# Fitting a minibinder to an adhesin GIN domain

How can a small protein grip a surface where charged and polar groups lie among hydrophobic side chains? It must cover the oily parts while replacing the hydrogen bonds that the polar parts make with water. The target here is an auto-transporter adhesin head GIN domain-containing protein from Flavobacteriaceae. All structures and binding outcomes below are computed, not measured.

Target sequence: MVCALTVFFSVNGFAQENIYQIFDENSGNSNLRSSVSIPNQLLHGKNPTIYIENSTIINVTGETSPKVLKLLDATSINMLQNNNNLYNGVEVITITLNRASDLINRLDVSRINGFSSLKYIYVKCLFDCSDQQINNFLLNADSVTTVFYKVVNQS

Starting binder: MEIILDDLSELDSFLYENGVELSSEELRELIEKFKEGEIGNYYSVIITIKGKKYLISLPRESFDQ

Predicted starting complex, target first:
Amino acid sequence: MVCALTVFFSVNGFAQENIYQIFDENSGNSNLRSSVSIPNQLLHGKNPTIYIENSTIINVTGETSPKVLKLLDATSINMLQNNNNLYNGVEVITITLNRASDLINRLDVSRINGFSSLKYIYVKCLFDCSDQQINNFLLNADSVTTVFYKVVNQS
Amino acid sequence: MEIILDDLSELDSFLYENGVELSSEELRELIEKFKEGEIGNYYSVIITIKGKKYLISLPRESFDQ
């Protein structure tokens, strides 16, 4: 007769500590509880911004150091690995995933280079993406950088 | 309605505020339409959102590389 160790399965909370889904519609605050602050001005407001498409900077807006970097396609992720003086002030990297096959182009957070001010990564899915898909998309995510994602074409 | 914006990031903000989220391909197409719609010192495009028409103008230099 062996006394069972009372090991509770603590399955809650581990996978959700640094990745949060943004919802909007049908409620005043459509996201997680008030313990996580959404940087709406950085994600959606007017900011000095670097736009990257097809591994090329196609536009830089504003008169001051860029605060936002927007990757318009997942094949441009490798641009983040090469230091660039424009990256020093960037606080958020926004990535648009246009289709499910874009998930193959994984973002290795340990390999991004020159982003000394980075606080957030925002992933926009134009397809029905899941928490697990976003978690697998991000390599070597740390607890310092907060990740948000949103399923855009959800009606 | 006529709207003059400063740059692409302000266009993004305007579209978001009006519930519009474009794919990367749609954004590229929109940028090319602006470049085709030169009126004086501006590039201009008519965009319809929820049945309402907006004439949106950006300074020509806002697309300089």

Each design is compared with the parent sequence, the best binder so far. All substitutions are in the binder.

## 1. D12S+E21K

In helix 1, D12 touches target Y51 and K70, while loop residue E21 meets target K124, K150 and V152. What does D12S+E21K do?

Prediction: The effect is strongly negative, with no reliable pose. Removing both acids probably breaks their salt bridges, and K21 may repel the target's lysines.

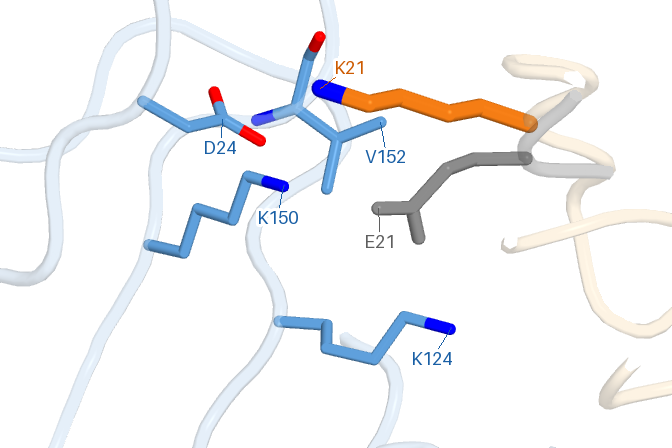
E21K overlaid on the parent pose near target K124, K150 and V152, with the old side chain gray, the new orange and target residues blue. Dashes in these pictures mark polar contacts in a single prediction; only those that persist from model to model count as bonds in the text.

## 2. S24R

S24, in helix 2, hydrogen-bonds to target N98 and the backbone of target L72. How does arginine compare?

Prediction: Binding diminishes. R24 forms salt bridges with target E53 and D73, apparently too little to repay losing serine's side-chain hydrogen bonds and binder D6's bridge to target K46.

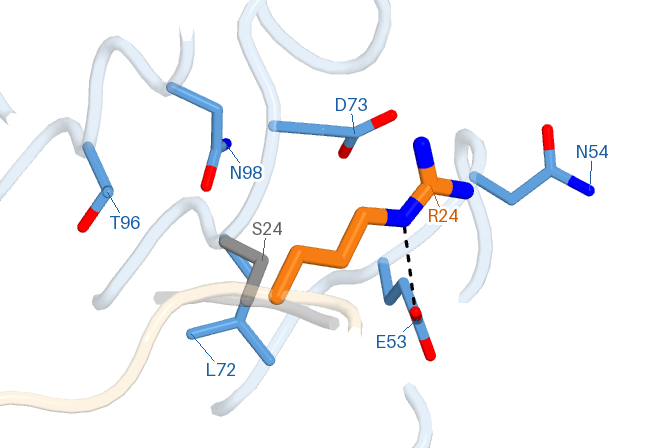
S24R beside target E53, L72, D73 and N98.

## 3. S13E

S13, in helix 1, hydrogen-bonds to the backbone of target H44. What if it becomes glutamate?

Prediction: The effect is strongly positive, and S13E joins the parent sequence. E13 lies against target G45 and K46, bonding to the latter's backbone. Its longer reach and negative charge probably suit this lysine-bearing loop.

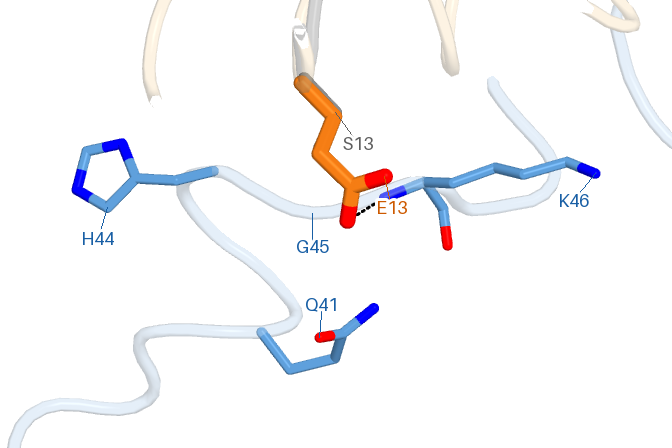
S13E beside target H44, G45 and K46.

## 4. S24D+F63L

S24 bonds to target L72 and N98, and loop residue F63 grazes target N59. How does S24D+F63L fare?

Prediction: Binding diminishes sharply, and the binder's placement is uncertain. Aspartate cannot donate serine's hydrogen bond, a plausible cause, though neither substitution is isolated.

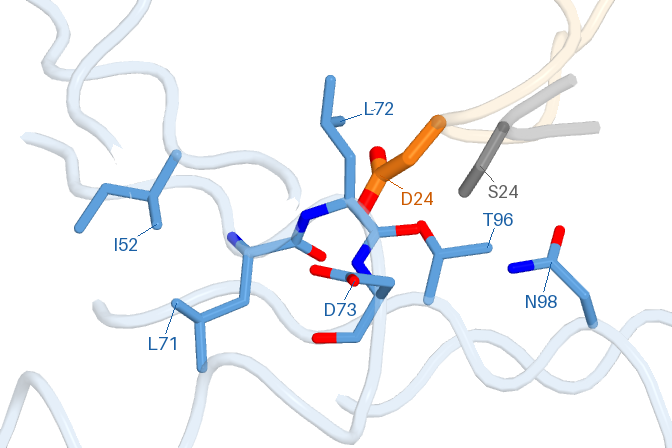
S24D overlaid on the parent pose near target L72, D73 and N98.

## 5. S9I+R28D

S9, in helix 1, contacts target N47, Y51 and T61, while R28, in helix 2, pairs with target E53. What follows from S9I+R28D?

Prediction: A large negative effect leaves no dependable pose. Isoleucine may crowd its neighbours, aspartate may repel target E53, or both.

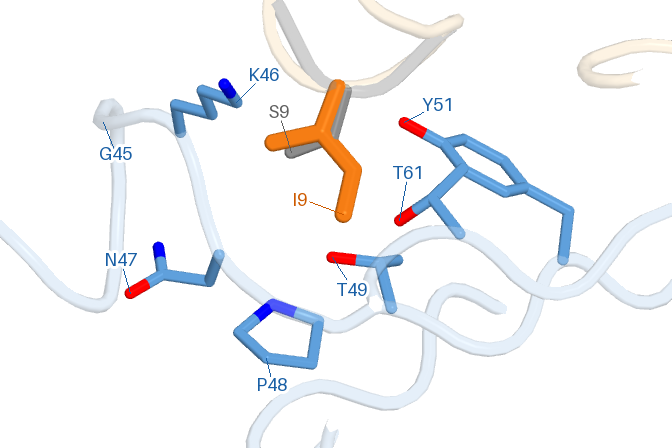
S9I overlaid on the parent pose near target N47, Y51 and T61.

## 6. Y16T

Y16, in helix 1, rests against target H44. What happens with threonine?

Prediction: This substitution alone greatly diminishes binding, and no convincing complex emerges. Threonine is probably too short to replace the contact between rings.

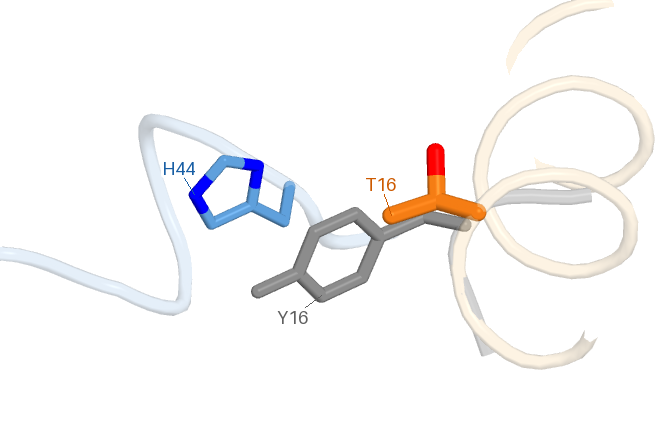
Y16T overlaid on the parent pose near target H44.

## 7. E26Q+L27F

In helix 2, E26 brushes target Q154 and L27 leans on target L72. What does E26Q+L27F do?

Prediction: The pair boosts binding and is carried forward. Q26 hydrogen-bonds to target Q154, while F27 reaches target Y51 as well as L72. The ring plausibly buries more hydrophobic surface, but either substitution could be responsible.

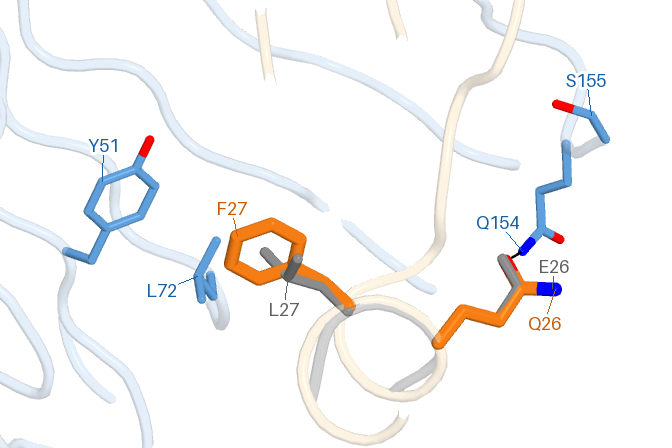
E26Q+L27F beside target Y51, L72 and Q154.

## 8. S9T+S24Y

S9 sits among target K46, N47, Y51 and T61, and S24 bonds to target L72 and N98. How does S9T+S24Y compare?

Prediction: The effect is strongly negative, with the pose unresolved. Either larger side chain may overfill the space its serine occupies.

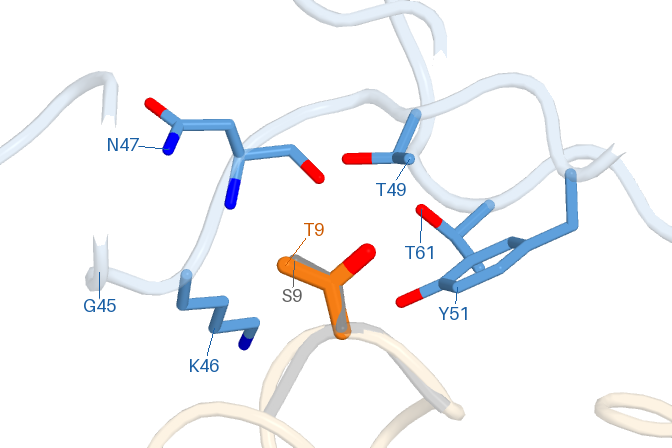
S9T overlaid on the parent pose near target K46, N47, Y51 and T61.

## 9. S9T+S23V

S9 bonds to the backbone of target N47, and loop residue S23 skims target N98, L126 and Q154. What about S9T+S23V?

Prediction: Binding diminishes steeply, without a trustworthy pose. The recurrence of S9T casts suspicion on threonine's branching, although it is never tested alone.

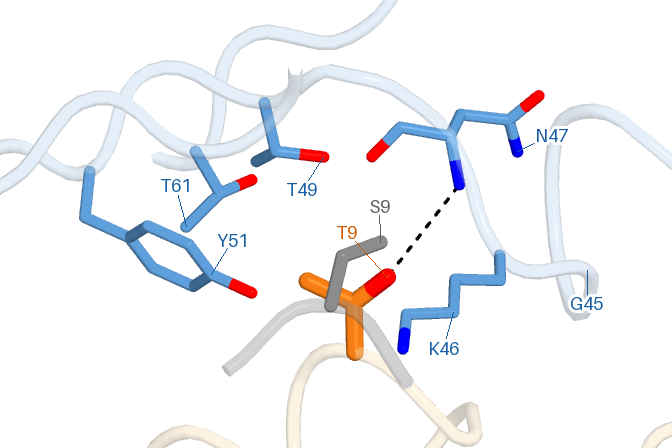
S9T beside target N47, Y51 and T61.

## 10. S9H

What if only S9, nestled against target K46, N47, Y51 and T61, changes to histidine?

Prediction: The effect is large and negative, and the binder cannot be placed reliably. The ring probably needs more room than this site offers.

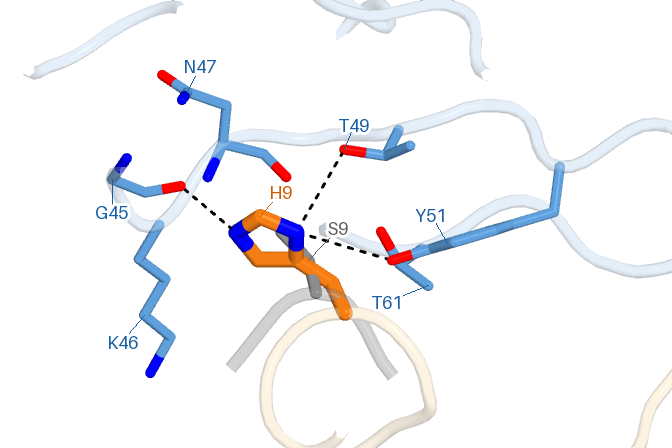
S9H beside target K46, N47, Y51 and T61.

## 11. R60K+F63I

Loop residue R60 has no lasting target contact, and F63 only grazes target N59. What does R60K+F63I do?

Prediction: The effect is positive, so both enter the parent sequence. K60 and I63 engage the target no more than their predecessors, though binder Q65 gains a hydrogen bond to the backbone of target V60. The contacts offer no clear explanation.

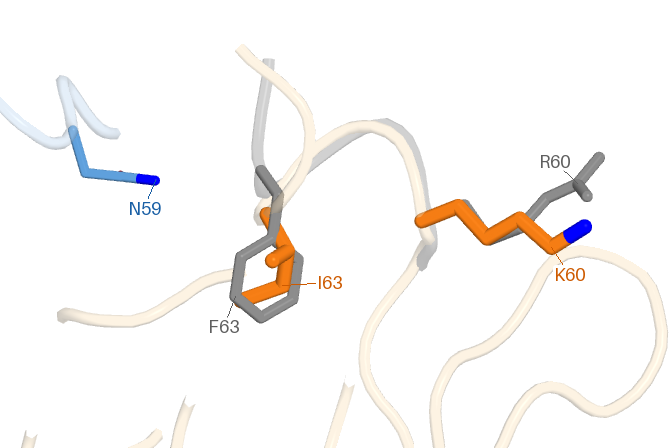
R60K+F63I with target N59.

## 12. S24Y+F27V

S24 bonds to target L72 and N98, and F27 covers target Y51 and L72. How does S24Y+F27V fare?

Prediction: Together they greatly diminish binding. Y24 bonds to target E53 but leaves target L72, which V27 scarcely reaches. Loosening both holds on that leucine may explain the loss.

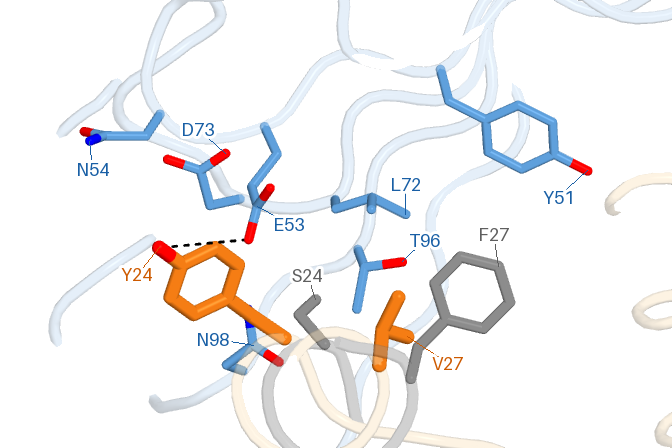
S24Y+F27V beside target Y51, E53, L72 and N98.

## 13. S9A+I63L

S9 contacts target N47, Y51 and T61, while I63 lightly meets target N59. What follows from S9A+I63L?

Prediction: The effect is roughly neutral, and the parent sequence stays. A9 loses the bond to target N47 but keeps its backbone bond to target Y51 and nestles against target K46 and T61. L63 remains peripheral. Smallness seems to matter more than the hydroxyl at position 9.

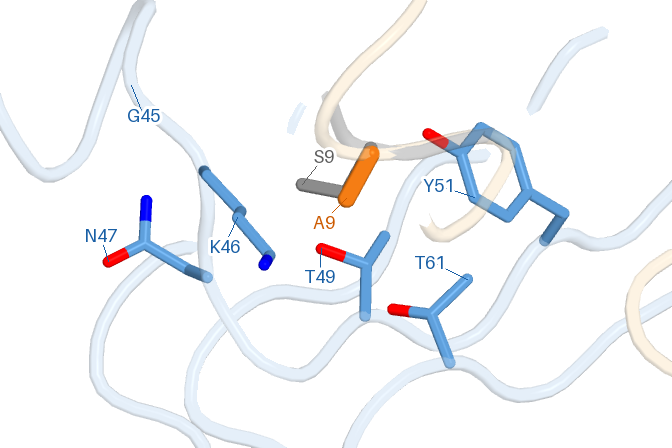
S9A beside target K46, N47, Y51 and T61.

## 14. S24E+F27D

S24 and F27 both contact target L72, and reach target N98 and Y51 respectively. What if they become glutamate and aspartate?

Prediction: The result is strongly negative, with no credible pose. Placing charges against hydrophobic surface, near acidic target E53 and D73, is probably costly.

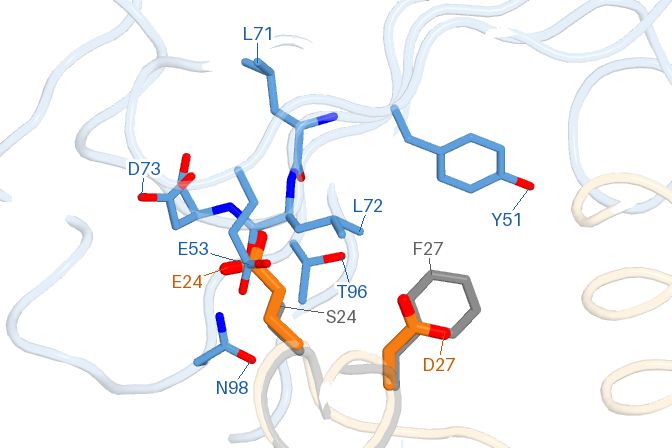
S24E+F27D overlaid on the parent pose near target Y51, E53, L72 and D73.

## 15. Y16Q+E21L

Y16 lies against target H44, and E21 contacts target K124, V152 and S155. How does Y16Q+E21L compare?

Prediction: Binding diminishes greatly, and the geometry is uncertain. Losing the ring contact, the salt bridge to target K124, or both could account for it.

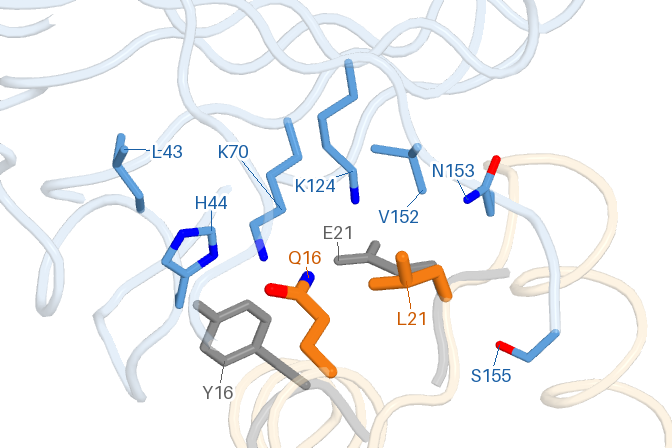
Y16Q+E21L overlaid on the parent pose near target H44, K124 and V152.

## 16. S24Q

What happens when glutamine replaces S24, the hydrogen-bond partner of target L72 and N98?

Prediction: The effect is strongly negative, and no settled pose appears. Glutamine can form hydrogen bonds, but is probably too long to reproduce serine's.

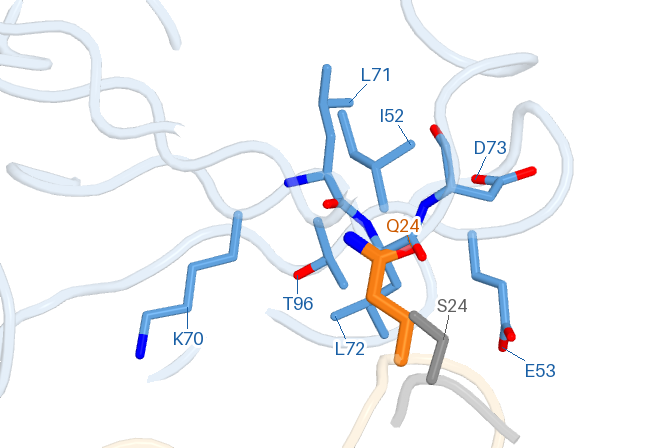
S24Q overlaid on the parent pose near target E53, L72 and D73.

## What does this target want from a binder?

Design 11 is best overall. It carries S13E+E26Q+L27F+R60K+F63I and is predicted to bind far better than the starting binder.

Final sequence: MEIILDDLSELDEFLYENGVELSSEQFRELIEKFKEGEIGNYYSVIITIKGKKYLISLPKESIDQ

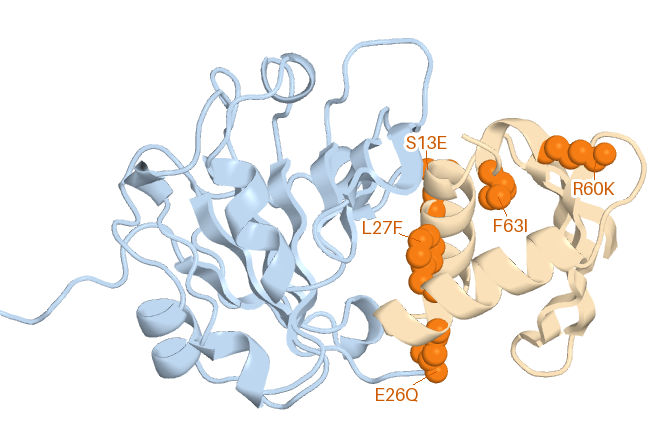
The final complex, with the target pale blue, the binder pale orange and side chains that differ from the start as orange spheres.

The predictions favor acidic binder residues facing the target's lysines: D6, E10 and E13 around target K46, D12 at target K70, and E21 at target K124. Of these, only E13 is tested alone. Binder R28 supplies the opposite charge for target E53.

They also favor aromatic rings, with Y16 against target H44 and, less certainly, F27 across target Y51 and L72. Position 9 appears to need a small side chain, serine or alanine, and position 24 does best with serine, which bonds to target L72 and N98.

The modelled outcomes argue against enlarging either serine or shrinking either ring. On the evidence of paired substitutions, they also discourage removing or reversing the charges at binder positions 12, 21 and 28.